Our target is a LexA repressor DNA-binding domain-containing protein from Rhizobium sp. Root483D2.

Here is its sequence: MRLGTLYLSIGDRRLLAGIRREASRLKCDPRDFVVALLVTVVRDKMIDNILDGDRPEDIATPYQLSRRDDGLTARQQEIFGWLTAEAAKRQTDELSCTYQEVGDALGFDPSIVFKAARSLERKKMITVERPEHRCARTVWKILPKQELAA

The site includes a helical patch around the target's Tyr99, Pro110, Ser111, Phe114, Lys115 and Arg118, and a loop running from Arg130 to Ala136.

We begin with this 91-residue minibinder as the current lead: MSSYSFGNFSSSDRMEYFLEMYVIEQYQALPPGLSDEEFEREMDRLERELVRQRRRALRAAGNARQRRIVEDAAASAFRYMEKIRAAHRRR

This is the structural model for those sequences.
Amino acid sequence: MRLGTLYLSIGDRRLLAGIRREASRLKCDPRDFVVALLVTVVRDKMIDNILDGDRPEDIATPYQLSRRDDGLTARQQEIFGWLTAEAAKRQTDELSCTYQEVGDALGFDPSIVFKAARSLERKKMITVERPEHRCARTVWKILPKQELAA
Amino acid sequence: MSSYSFGNFSSSDRMEYFLEMYVIEQYQALPPGLSDEEFEREMDRLERELVRQRRRALRAAGNARQRRIVEDAAASAFRYMEKIRAAHRRR
């Protein structure tokens, strides 16, 4: 087994832009940022937590910030757009519908809708309230944009 | 229509979705007007069924990744059941 130099070429423009943005926020060279991140991950044994059982070669939805104003994937944007349009039709900021109903409307498997909803919640664009009462349905609230609060 | 099978372990999100739907469906099928004691007994029964399904899925898991998917999804379902119990106590 031979311990040699590992050379990386980052040609993905979206990933590179994200790396540069974070390095700028941290006021360091992008190369130093990447190395520091890798050192931290290996030294602190964070690899299993980050990969969560995925194989490295199967890793990671591509970083797609440059395609979207808000960093959403195309699926996330379609789902959020549908939720927003449906709420506007009903003149409300909240919807009572199941993941299956959203999926049927857009042609997505409901587990894809479930995953997208989790991401939209992390981004504070919606909340999804699971039934905690016998007669409740899943309730989707569309949150006001936070950009203007700054 | 949809199956509650745990045969597709491609991601924890998919399994979490199926377990969440299972919990919601079983919870919402309970009779109205249960006493607190009757409600807790029914939730205990549902929890025991989830434990059985978790055990079955772990036996079927072929590697550590699949085992982690099962365990994370089950933990999420148990947390949701505890939220249901807590909401019932507050009503």
């Amino acid at each position: 087994m031979r311990l040699g130099t590992l050379y990386l070429s980052i040609g993905d423009r979206r990933l590179l832009a994200g790396i540069r943005r974070e390095a700028s926020r941290l006021k360091c060279d992008p190369r130093d940022f990447v190395v520091a991140l890798l050192v931290t991950v290996v030294r602190d044994k964070m690899i299993d937590n980050i990969l969560d059982g995925d194989r490295p070669e199967d890793i990671a939805t591509p970083y797609q910030l440059s395609r979207r104003d808000d960093g959403l994937t195309a699926r996330q944007q379609e789902i959020f757009g549908w939720l927003t349009a449906e709420a506007a039709k009903r003149q409300t900021d909240e919807l009572s519908c199941t993941y299956q109903e959203v999926g049927d409307a857009l042609g997505f498997d409901p587990s894809i809708v479930f995953k997208a909803a989790r991401s939209l919640e992390r981004k504070k664009m919606i909340t999804v309230e699971r039934p905690e009462h016998r007669c409740a349905r899943t309730v989707w609230k569309i949150l006001p944009k936070q950009e203007l609060a700054a | 229509m949809s199956s509650y099978s745990f045969g597709n372990f491609s991601s924890s999100d998919r399994m979490e979705y199926f377990l969440e739907m299972y919990v919601i469906e079983q919870y919402q099928a309970l009779p109205p007007g249960l006493s607190d004691e009757e409600f807790e007994r029914e939730m205990d029964r549902l929890e025991r069924e989830l434990v059985r399904q978790r055990r079955r899925a772990l036996r079927a898991a072929g590697n550590a990744r699949q085992r982690r998917i099962v365990e994370d999804a089950a933990a999420s379902a148990f947390r949701y059941m505890e939220k249901i119990r807590a909401a019932h106590r507050r009503r």

Every structure and outcome here is computed rather than measured, so any verdict on binding is a prediction from a modeled interface.

## Round 1: positions 16 and 83

We start with Glu16Lys + Lys83Glu. The binder's Glu16 rests on target Phe114 and forms a salt bridge with Arg118, while its Lys83 sits near the like-charged target Arg130.

The pair is predicted to be harmful, and no reliable pose emerges. Lysine facing Arg118 may trade attraction for repulsion, outweighing any relief near Arg130.

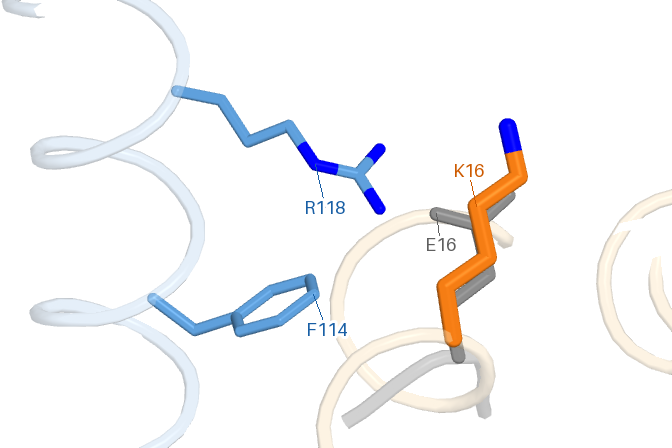
Glu16Lys is overlaid on the earlier pose near target Phe114 and Arg118, with the old side chain gray, the new orange and the target blue. These views use one predicted model apiece and draw its polar contacts as dashes; a bond that most other predictions lack is treated as absent in the text.

## Round 2: positions 31 and 87

Next comes Pro31Asp + Ala87Glu. The loop proline grazes target Arg134, and the helix 3 alanine lies against target Glu132.

This variant is inferior by the score, its placement uncertain. Glu87 could repel the target's glutamate, and losing proline could loosen the binder's loop.

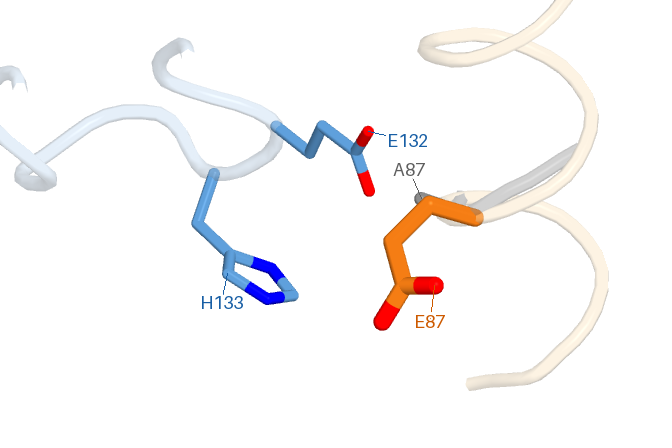
Ala87Glu is overlaid near target Glu132 and His133.

## Round 3: positions 17 and 30

Now consider Tyr17Phe + Leu30Lys. Tyr17, on helix 1, nestles against target Tyr99, Pro110, Ser111 and Phe114. The backbone of Leu30 hydrogen-bonds to target Arg134.

The prediction is harmful, without a dependable pose. Phenylalanine keeps the ring, so a positive lysine near Arg134 is the likelier problem.

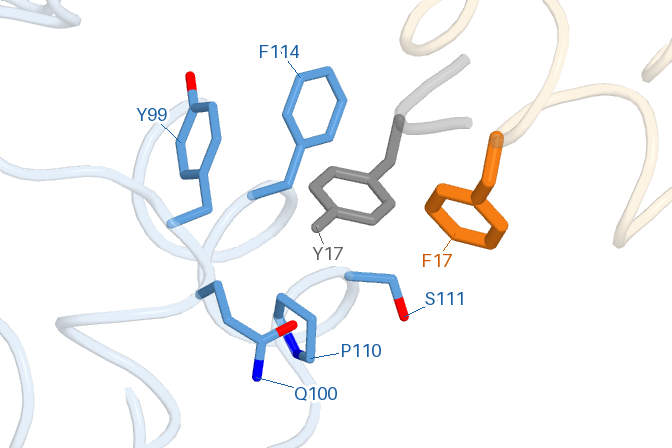
Tyr17Phe is overlaid near target Tyr99, Pro110, Ser111 and Phe114.

## Round 4: positions 16, 17 and 28

Here we try Glu16Trp + Tyr17Met + Gln28Tyr. The first two positions meet the target's helical patch, and Gln28 hydrogen-bonds to the backbone of target Arg134 and Ala136.

The trio is inferior by the score and cannot be placed confidently. Two bulky rings arrive and one leaves, perhaps spoiling the fit.

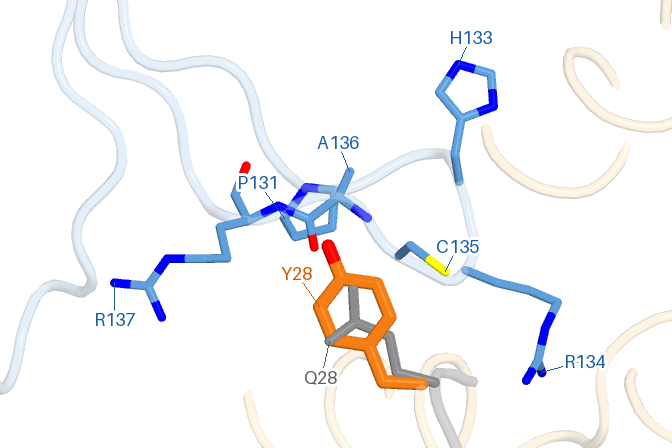
Gln28Tyr is overlaid near target Arg134 and Ala136.

## Round 5: positions 12 and 13

Take Ser12Ala + Asp13Asn, early in helix 1. Ser12 has no steady partner, and Asp13 leans on target Lys115.

Together they are predicted to be helpful, giving a new lead. Ala12 brushes target Asp52, while Asn13 keeps Lys115 and hydrogen-bonds to the backbone of target Ser111. Asparagine can donate a hydrogen bond where aspartate cannot, and alanine favors helices, so either may contribute.

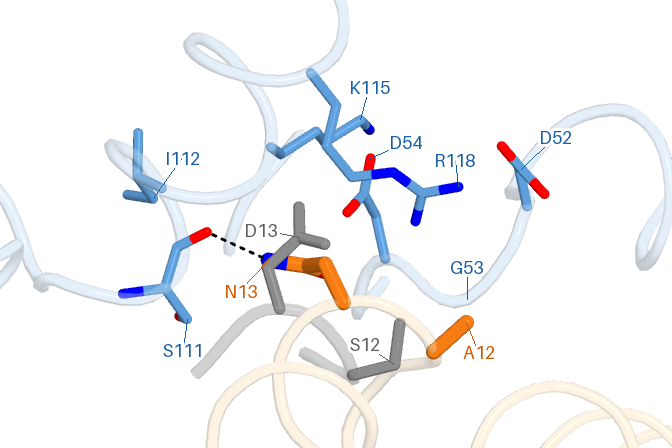
Asp13Asn and Ser12Ala are shown with target Asp52, Ser111 and Lys115.

## Round 6: positions 11 and 65

We turn to Ser11His + Arg65Gln, in a loop and helix 3 respectively. Neither original residue touches the target consistently.

By the score this is far inferior, with no trustworthy pose. The contacts do not explain the loss.

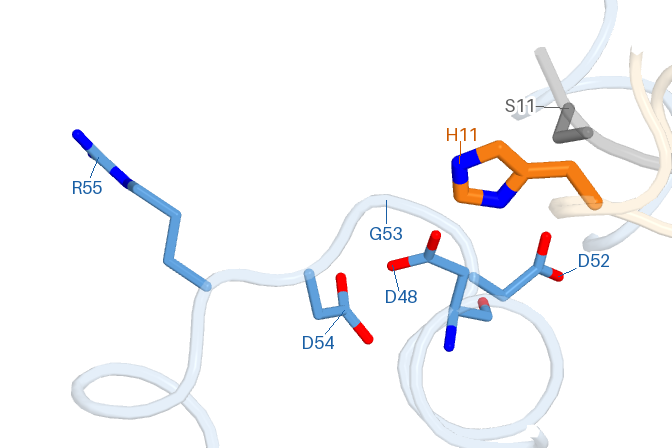
Ser11His is shown with target Asp48 and Asp52.

## Round 7: positions 16, 21 and 31

The replacements are Glu16Lys + Met21Gln + Pro31Glu. Glu16 pairs with target Arg118, Met21 lies on target Tyr99, and Pro31 skims target Arg134.

They are predicted to be very harmful, leaving the pose unresolved. Lysine again may repel Arg118, and polar glutamine may cover Tyr99 poorly.

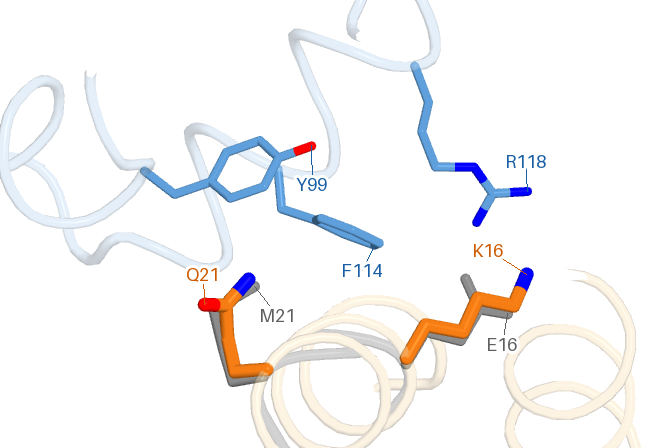
Glu16Lys and Met21Gln are overlaid near target Tyr99, Phe114 and Arg118.

## Round 8: positions 17 and 68

Next is Tyr17Gln + Arg68Ser. The tyrosine covers the patch around target Pro110 and Phe114, whereas Arg68 has no regular contact.

The result is far inferior by the score, and no convincing complex forms. A flexible amide is probably a poor substitute for a ring on this largely nonpolar surface.

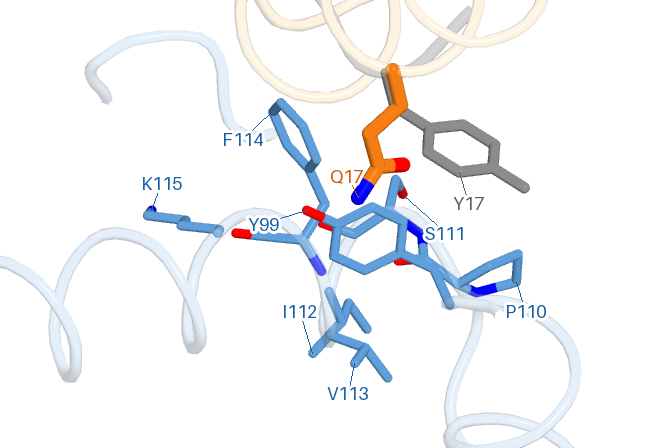
Tyr17Gln is overlaid near target Tyr99, Pro110 and Phe114.

## Round 9: positions 17 and 27

Now we try Tyr17Phe + Tyr27His. Tyr17 occupies that same patch, while Tyr27 lies along target Glu132, His133 and Arg134, hydrogen-bonding to their backbone.

This pair is superior by the score and becomes the lead. Phe17 keeps all four target partners, suggesting the hydroxyl is dispensable. His27 still touches His133 and Arg134 but lacks tyrosine's hydrogen bonds. The binder's Gln28 loses its bonds to the backbone of those two residues and bonds to Arg134 through its own backbone. These contacts offer no clear reason for the gain.

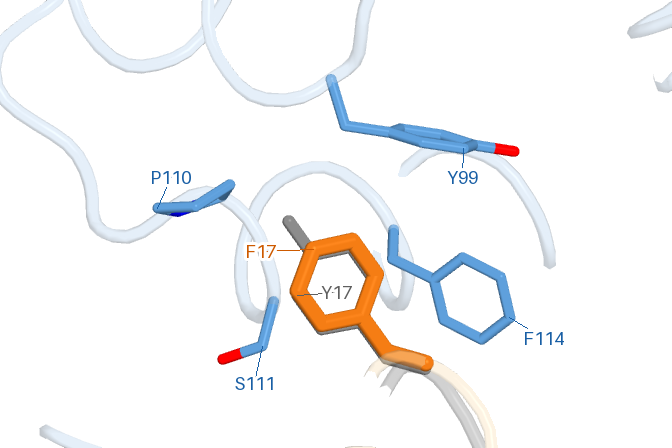
Tyr17Phe is shown in the new pose with target Tyr99, Pro110, Ser111 and Phe114.

## Round 10: positions 16 and 76

Consider Glu16Met + Ser76Asp. Glu16 contacts target Phe114 and Arg118, and Ser76, on helix 3, has no steady partner.

The combination is predicted to be helpful, and we keep it. Met16 lies against both target residues, Asp76 forms a salt bridge with target Arg130, and the binder's Asn13 gains a hydrogen bond to Arg118. Evidently position 16 can do without its charge here, perhaps because nonpolar packing and the new polar contacts compensate.

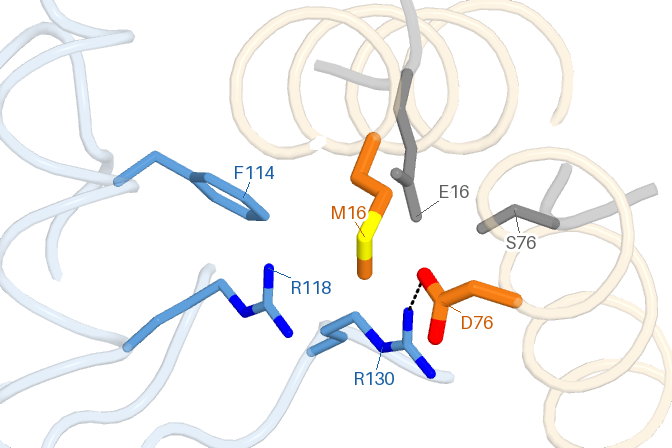
Glu16Met and Ser76Asp are shown with target Phe114, Arg118 and Arg130.

## Round 11: positions 28 and 83

Here is Gln28Tyr + Lys83Glu. Gln28 bonds through its backbone to target Arg134, and Lys83 now only grazes target Glu132.

The prediction is strongly harmful, with no settled pose. Tyrosine may crowd the target loop, or Glu83 may repel Glu132. Both appeared in earlier losses, but never alone.

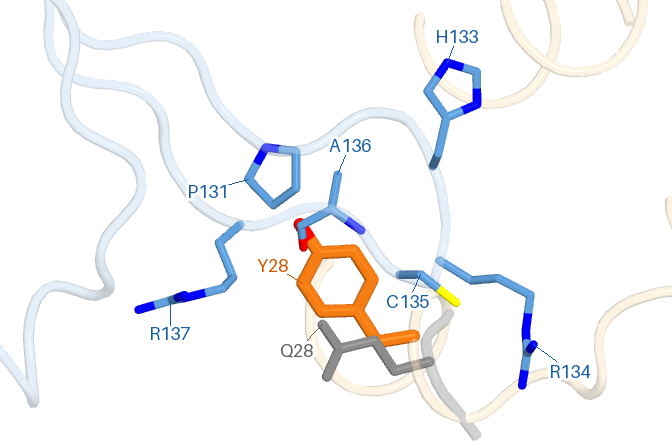
Gln28Tyr is overlaid near target His133, Arg134 and Ala136.

## Round 12: positions 11, 46 and 91

We move to Ser11Gly + Leu46Ile + Arg91Gln, in a loop, helix 2 and the tail. None of the originals holds a steady target contact.

Superior by the score, this variant takes the lead. Gly11 lightly touches target Asp48 and Asp52, Gln91 hydrogen-bonds to target His133, and Ile46 stays out of contact. The backbone of the binder's Asn13 also bonds to Asp52. Glycine may permit a closer approach, though the three changes share the credit.

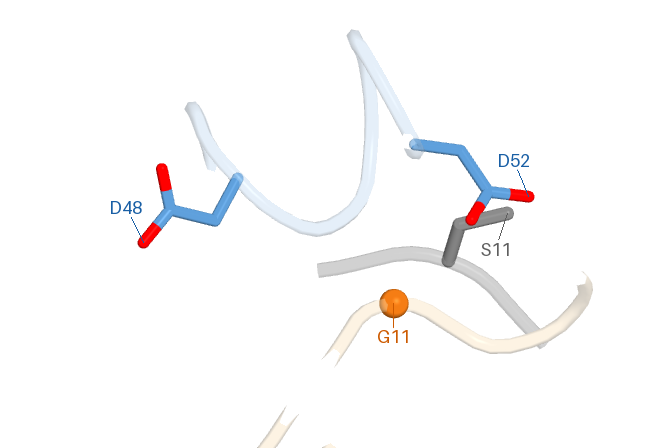
Ser11Gly is shown in the new pose with target Asp48 and Asp52.

## Round 13: positions 76 and 91

Next, Asp76Ser + Gln91Asn. Asp76 pairs with target Arg130, and Gln91 bonds to target His133.

The pair is predicted to be harmful. Ser76 hardly reaches Arg130, Asn91 loses its partner, and the binder's Lys83 again sits near Arg130's positive charge. Both the acid and glutamine's extra length plausibly matter.

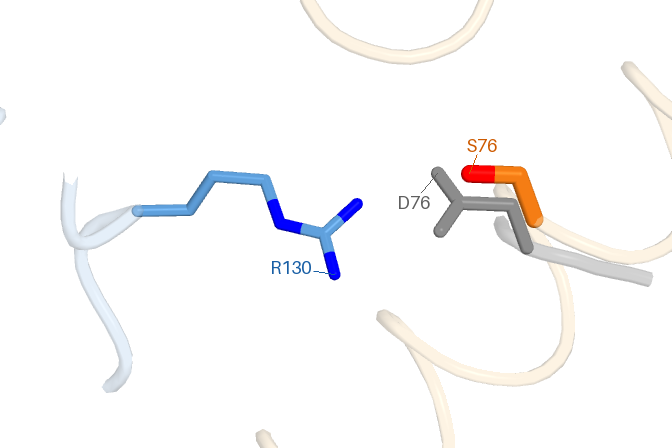
Asp76Ser is shown with target Arg130.

## Round 14: positions 17 and 27

Now take Phe17Leu + His27Tyr. Phe17 covers the target's helical patch, and His27 rests on target His133 and Arg134.

This design is far inferior by the score. Yet Leu17 keeps the same partners, Tyr27 regains bonds to the target backbone, and the binder's Arg14 adds a salt bridge to target Asp109. Its Met21, however, loses target Tyr99. Since earlier leads carried Tyr27, the smaller leucine is the likelier cause: touching the same residues need not mean fitting them as well.

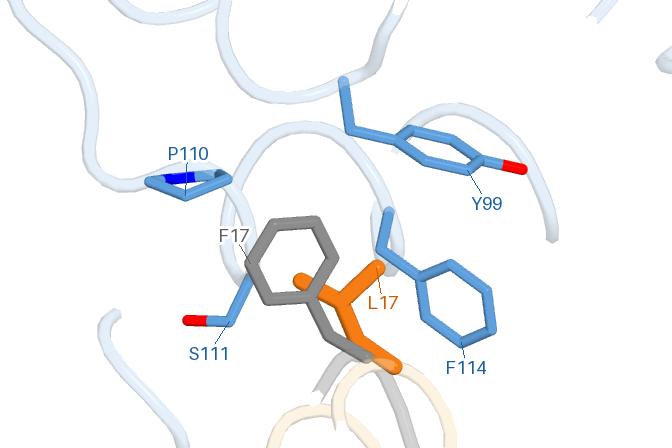
Phe17Leu is shown with target Tyr99, Pro110, Ser111 and Phe114.

## Round 15: positions 30 and 80

Consider Leu30Val + Tyr80Asp. Leu30's backbone bonds to target Arg134. Tyr80 lies across target Arg130 and Pro131, hydrogen-bonding to the proline's backbone.

These replacements are predicted to be very harmful, and the pose becomes uncertain. Aspartate probably cannot replace the ring's reach and surface, while branched valine may distort the binder's loop.

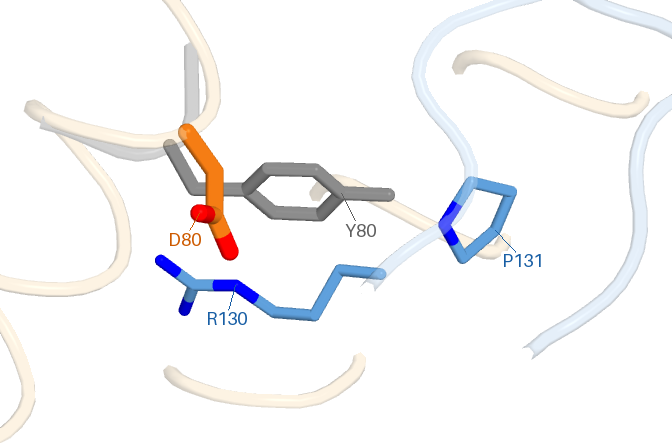
Tyr80Asp is overlaid near target Arg130 and Pro131.

## What the target wants

The best design comes from round 12. It is far superior to the start by the score, with a confidently predicted interface, and carries Ser11Gly + Ser12Ala + Asp13Asn + Glu16Met + Tyr17Phe + Tyr27His + Leu46Ile + Ser76Asp + Arg91Gln.

Its sequence is: MSSYSFGNFSGANRMMFFLEMYVIEQHQALPPGLSDEEFEREMDRIERELVRQRRRALRAAGNARQRRIVEDAAADAFRYMEKIRAAHRRQ

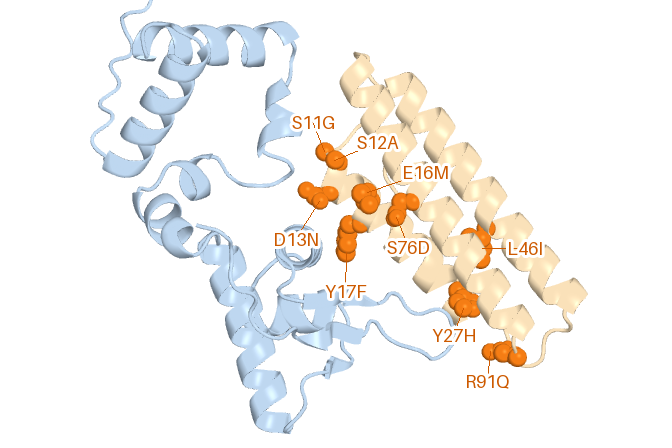
The final complex shows the target in pale blue and the binder in pale orange, with changed side chains as orange spheres.

Because replacements always came in groups, individual preferences remain inferences. On the target's helical patch, the predictions favor an aromatic ring at binder position 17, flanked by methionines at 16 and 21. Near target Asp52, they favor small residues at 11 and 12 and a hydrogen-bonding amide at 13.

Along the target loop, they favor acids at binder positions 20 and 76 facing Arg130, Tyr80 against Pro131, and His27 and Gln91 at His133, with Gln28 and Leu30 retained. They argue against lysine at 16, a nonaromatic residue at 17, tyrosine at 28, and acids at 80, 83 or 87, close to the target's Pro131 and Glu132.